Researcher: The surface this nanobody covers is mostly one helix and the loop leading into it, on a VOC family protein from Alphaproteobacteria.

The target sequence: MTAGLGRLILYTHRLEATAAFYSRYFGYEVHRQDGDRIVELRPPASGAVLMLHPAAKGQRQGQSLVKLVFDVKDVEAFCAAAKADGLTFGPIHKAEGYLFANAKDPSGNSISVSSRAFAQGSEKAG

The starting nanobody: DVQLVESGGGLVQPGGSLRLSCAASESILPGNNMAWYRQGPGEQRELVAVITIRGKTAYADSVKGRFTISRDNAKNMVYLLMSNLRPEDTAVYYCNRLNYDPWGQGTQVTVSS

Modeller: The target's helix presents A77, A81 and A84, with K73 and D74 at one end and D85, near R24, at the other. Numbering runs sequentially along each chain rather than by an antibody scheme. All structures and outcomes here are computed, with each effect judged by comparing predicted interfaces, so none is a measurement.

Researcher: True or false: L98K, in the binder's CDR3, strengthens predicted binding.

Modeller: False; predicted binding gets far weaker. L98 rests against the target's A77, and with lysine there is no reliable pose. A charge probably fares badly against that nonpolar surface.

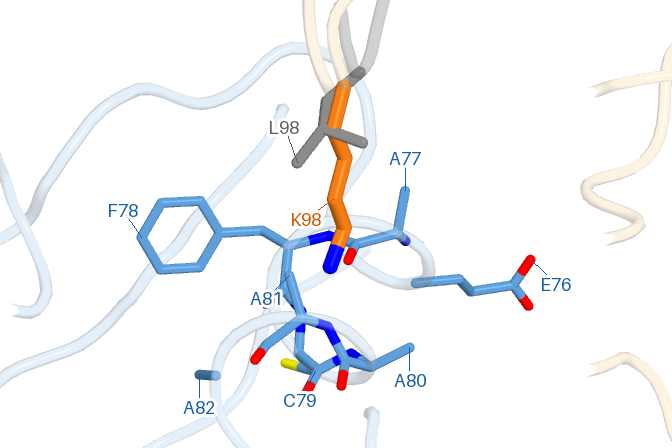
L98K overlaid on the starting pose near A77, F78 and A81, with the old side chain gray, the new one orange and target residues blue. Only one of the repeated predictions is pictured each time, with dashes for its possible hydrogen bonds; the text counts only contacts that most of the models share.

Researcher: Quick check on its neighbour, N99S: gain, loss, or wash?

Modeller: A predicted gain. Asparagine lies against the target's K73, whereas the smaller serine touches D74 and hydrogen bonds to it. The binder's Y100 also gains a hydrogen bond to the K73 backbone, though its Y37 loses some contact with D74. This mutant becomes the current lead.

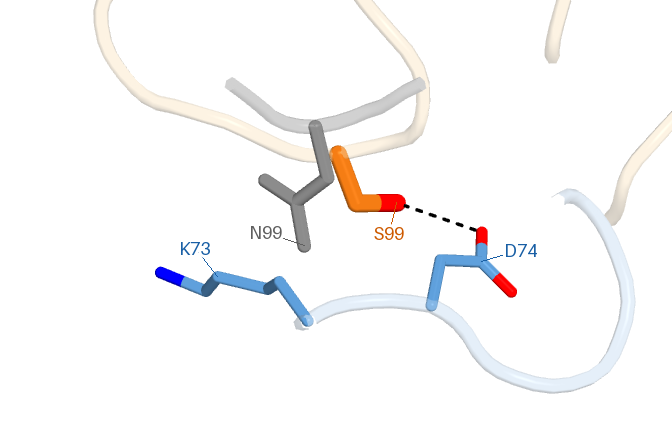
N99S beside the target's K73 and D74.

Researcher: Is the R54W version, edited in CDR2, a better binder than the current lead?

Modeller: No, it is predicted to be a far poorer one, with no dependable pose. R54 forms a salt bridge with the target's D85, despite lying near the like-charged R24. Tryptophan gives up that pairing and adds a rigid ring, and either could be responsible.

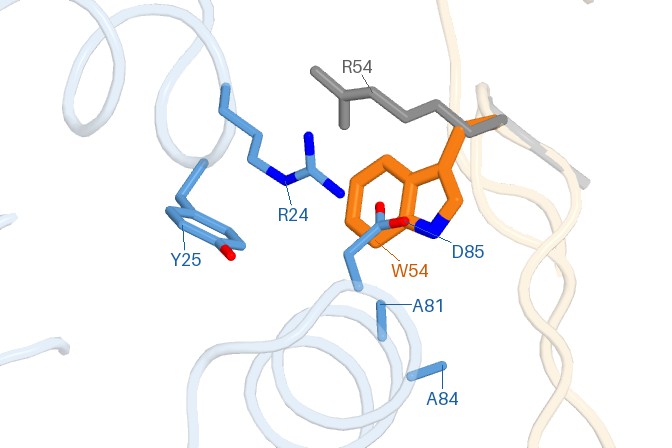
R54W placed on the lead's pose near the target's R24 and D85.

Researcher: Does S99V leave binding intact?

Modeller: No, it severely impairs predicted binding, and the complex becomes uncertain. Valine cannot make serine's hydrogen bond to the target's D74, and its branched shape may crowd the loop.

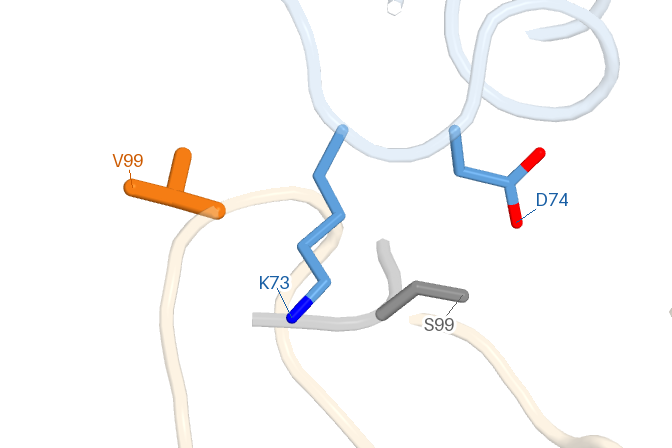
S99V overlaid on the lead's pose by the target's K73 and D74.

Researcher: Is binding preserved in the S99I mutant?

Modeller: No, it is predicted to fall sharply, again without a trustworthy pose. Isoleucine branches like valine and puts still more hydrocarbon beside the target's charged K73 and D74.

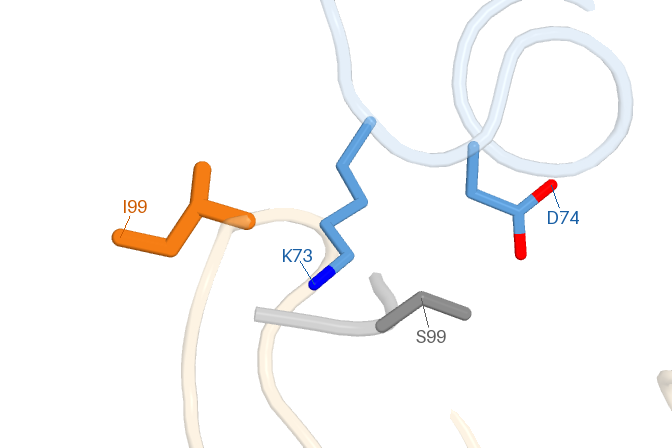
S99I set into the lead's pose next to the target's K73 and D74.

Researcher: True or false: A58R+S99A strengthens binding.

Modeller: False; modelled binding gets weaker. In CDR2, arginine rests on the target's A80, which A58 only grazes, while A99 loses the hydrogen bond to D74. The binder shifts, its I53 reaching the target's Y25 and F26 as its V50 leaves A81 and its Y100 leaves K73. Neither edit can be blamed separately.

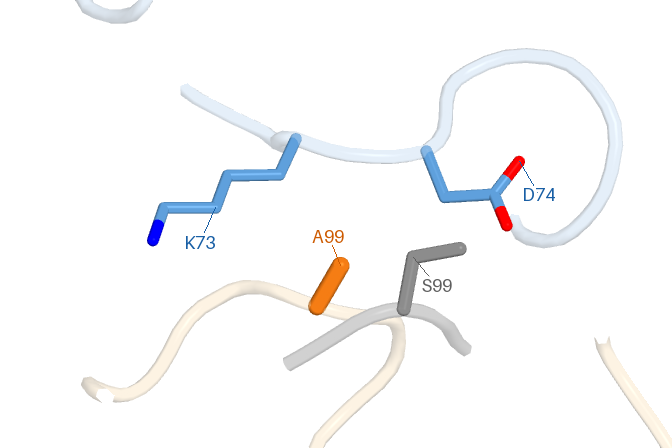
The S99A edit with the target's K73 and D74.

Researcher: T52E, also in CDR2: gain, loss, or wash?

Modeller: A large predicted loss, with no credible pose. In the current lead, T52 sits against the target's A81 and D85 and hydrogen bonds to D85. Glutamate would bring a longer, negative side chain up to that carboxylate, which probably repels it.

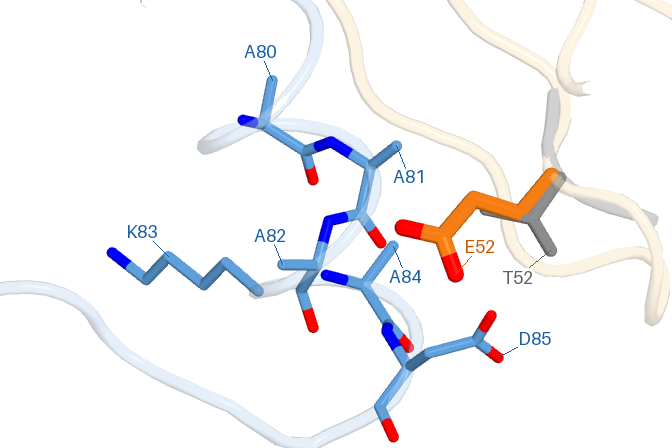
T52E superimposed on the lead's pose near the target's A81, A84 and D85.

Researcher: Does the T52V version bind better than the current lead?

Modeller: No, it comes out as a much poorer binder in the prediction. Valine has nearly threonine's shape and still touches A81 and D85, but cannot hydrogen bond to D85. The binder's Y100 also loses its bond to the K73 backbone. The close match in shape suggests that the hydroxyl matters.

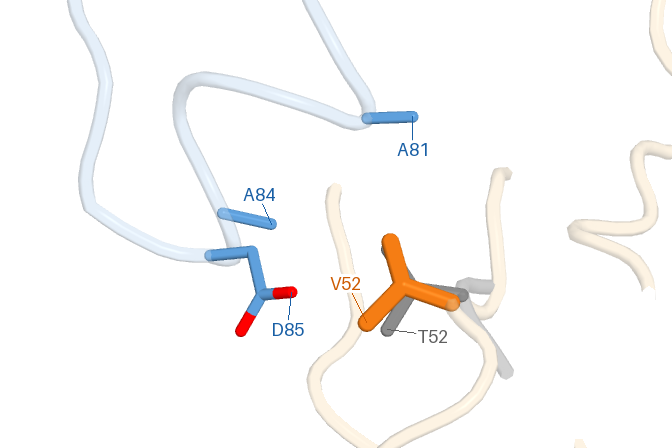
T52V with the target's A81, A84 and D85.

Researcher: Does L98Q leave binding intact?

Modeller: No, predicted binding suffers badly. Glutamine keeps leucine's contact with the target's A77 and even reaches F78. Those side chains offer its amide no hydrogen bond partner, so burying it probably costs more than the extra contact returns.

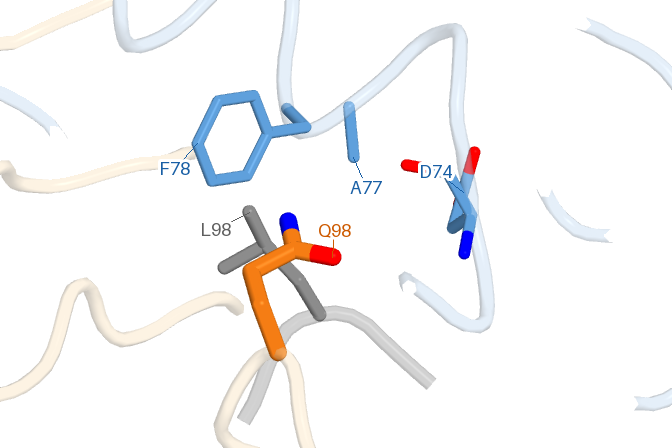
L98Q near the target's A77 and F78, with the earlier binder laid onto the new pose.

Researcher: Is binding preserved with S99T?

Modeller: No, it is greatly reduced in the prediction, and no convincing pose emerges. Threonine retains the hydroxyl that serine offers the target's D74, yet fares like valine and isoleucine. All three branch at the beta carbon, which points to shape as the problem.

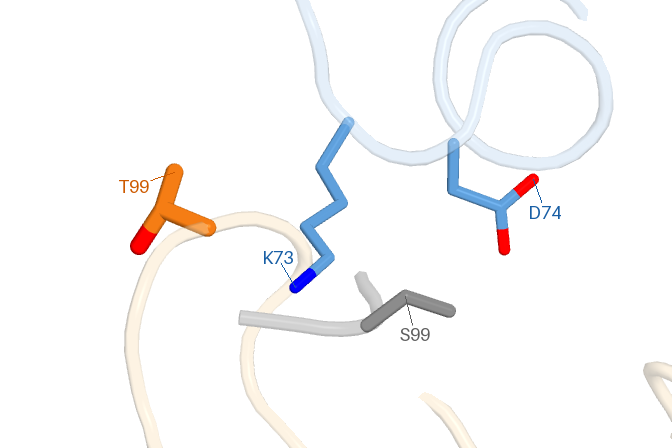
S99T laid onto the lead's pose beside the target's K73 and D74.

Researcher: True or false: T52D strengthens binding.

Modeller: False; predicted binding gets far weaker, and the placement is unreliable. Aspartate is shorter than glutamate but still replaces a hydrogen bond donor with a negative charge facing the target's D85. Length alone is therefore unlikely to explain the glutamate result.

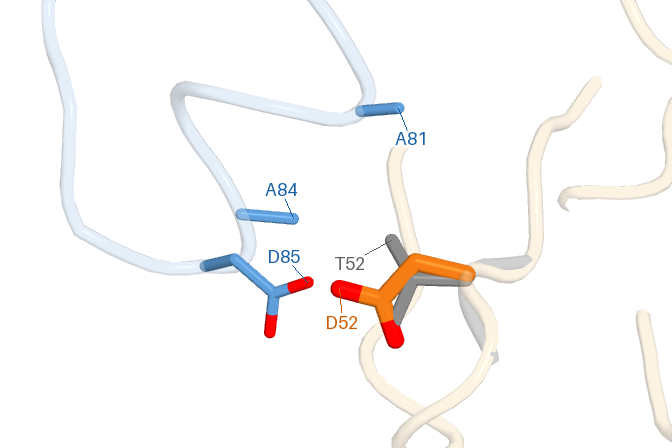
T52D overlaid on the lead's pose near the target's A81 and D85.

Researcher: Over in CDR1, is N33L a gain, loss, or wash?

Modeller: A predicted loss. N33 only brushes the target's A81, while leucine settles against both F78 and A81. However, the binder's T52 loses its hold on D85, and its S99 loses the hydrogen bond to D74. The new nonpolar contact seems to come at the expense of polar ones on either side.

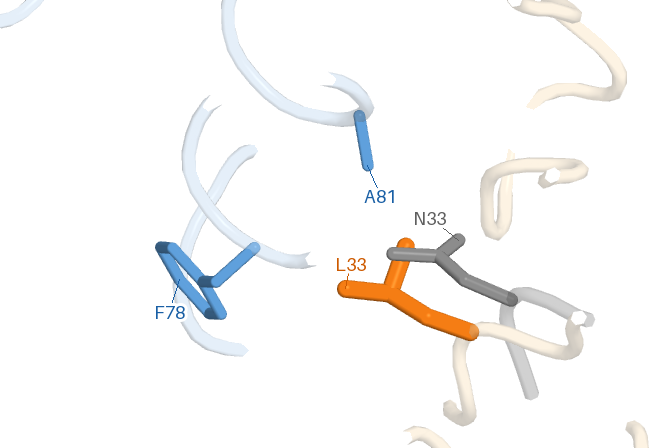
N33L beside the target's F78 and A81.

Researcher: Is the L98F version a better binder than the current lead?

Modeller: Yes, it is predicted to be the better binder. Leucine touches only the target's A77, whereas the ring spans A77, F78 and A81, plausibly covering that nonpolar patch more fully. The binder's V50 now meets A77 too, and its R54 hydrogen bonds to the R24 backbone. The current lead becomes L98F+N99S.

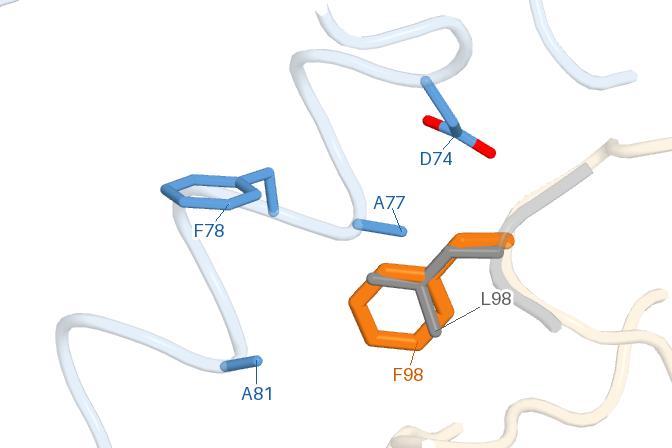
L98F with the target's A77, F78 and A81.

Researcher: Does S99R leave binding intact?

Modeller: No, it heavily impairs predicted binding and leaves the pose unresolved. Arginine might in principle pair with the target's D74, as serine's hydroxyl does, but it is much larger and would also approach the positive K73. Crowding or repulsion could explain it.

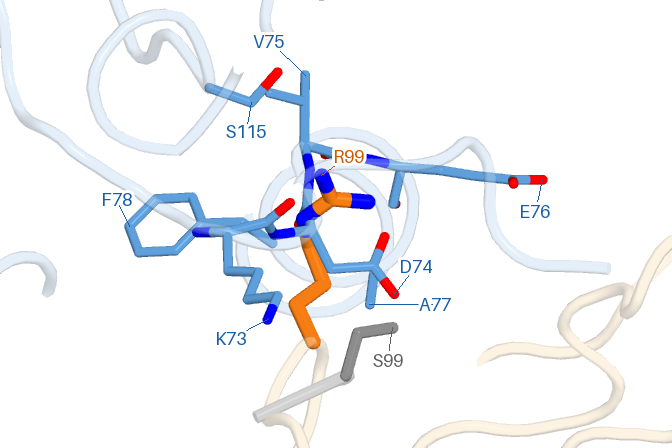
S99R placed on the lead's pose near the target's K73, D74 and A77.

Researcher: Is binding preserved in the F98Y mutant?

Modeller: No, modelled binding drops steeply. Tyrosine touches the same A77, F78 and A81, and the binder's T52 loses some contact with D85. The contacts do not explain so large a drop, though an unpaired hydroxyl would fit the results for lysine and glutamine here.

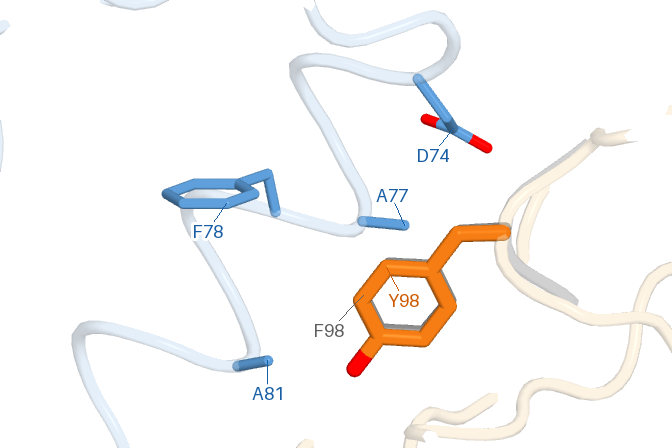
F98Y against the target's A77, F78 and A81.

Researcher: True or false: F98I+S99D strengthens binding.

Modeller: False; it is predicted to get weaker. Isoleucine keeps only A77 of the ring's partners. Aspartate trades serine's interaction for contact with the target's V72 and K73 and hydrogen bonds to the K73 and D74 backbone. Meanwhile, the binder's V50 leaves A77, its A58 leaves A80, and its Y100 loses the bond to K73. Reduced coverage of the helix may matter, but the edits cannot be separated.

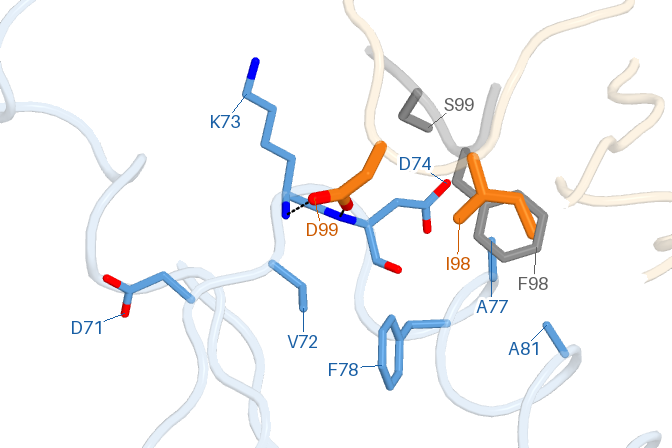
F98I+S99D near the target's K73, D74, A77 and F78, with the earlier binder laid onto the new pose.

Researcher: D101M, further along CDR3: gain, loss, or wash?

Modeller: A large predicted loss, with no secure pose. D101 forms a salt bridge with the target's K73, which methionine cannot do. Losing it may contribute, although the aspartate could also help shape the binder's own loop.

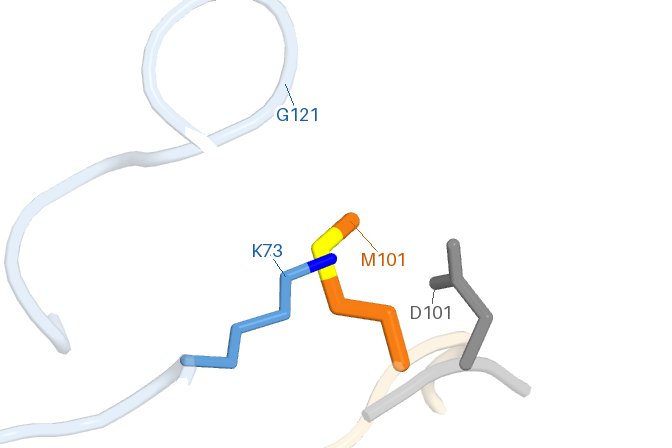
D101M overlaid on the lead's pose near the target's K73 and G121.

Researcher: Is K56N+S99G a better binder than the current lead?

Modeller: Yes, it is the better binder by prediction, and it becomes the current lead. In CDR2, K56 simply lies against the target's A84; asparagine keeps that contact and hydrogen bonds to the A84 backbone and to D85. Glycine gives up serine's hydrogen bond and only skims K73 and D74, and the binder's D101 loses its salt bridge. Neither interaction is therefore indispensable in this setting. The new bonds at the helix end may compensate, or glycine may ease the loop, but neither edit can take the credit alone.

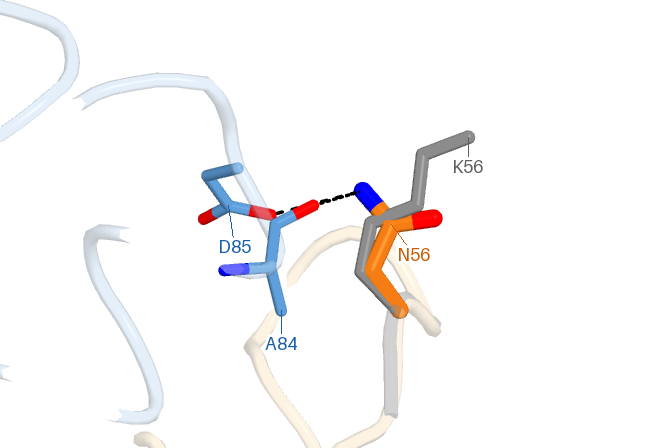
The K56N edit with the target's A84 and D85.

Researcher: Which design is best overall?

Modeller: The one carrying K56N+L98F+N99G relative to the start. Its predicted binding is far better than the starting nanobody's, and its interface is modelled with confidence.

Its sequence: DVQLVESGGGLVQPGGSLRLSCAASESILPGNNMAWYRQGPGEQRELVAVITIRGNTAYADSVKGRFTISRDNAKNMVYLLMSNLRPEDTAVYYCNRFGYDPWGQGTQVTVSS

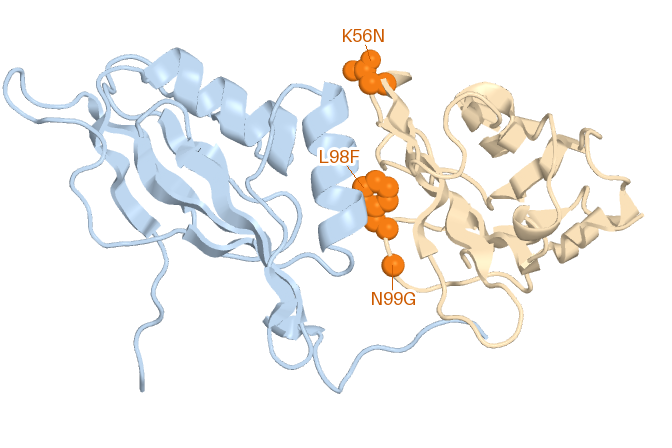
The whole final complex, with the target pale blue, the binder pale orange and side chains that differ from the start as orange spheres.

Researcher: What does this target want from a binder?

Modeller: The predictions favor a nonpolar centre flanked by hydrogen bonds. On the helix, the binder's F98 covers A77, F78 and A81, supported by L47, V50 and A58. Phenylalanine does best at 98, where charge, an amide or even an added hydroxyl is costly.

Around the target's D85, they favor hydrogen bond donors: the small hydroxyl of T52, the positive R54 and, in the best combination, N56. Acids or valine at 52 and tryptophan at 54 are best avoided.

At the target's loop, the binder's Y37 hydrogen bonds to D74, while its Y100 bonds to the K73 backbone and touches F118. The predictions favor serine at 99, or glycine alongside N56, and disfavor beta-branched residues or arginine there. They also favor keeping D101 over methionine and N33 over leucine, whose added contact comes with lost hydrogen bonds on both flanks.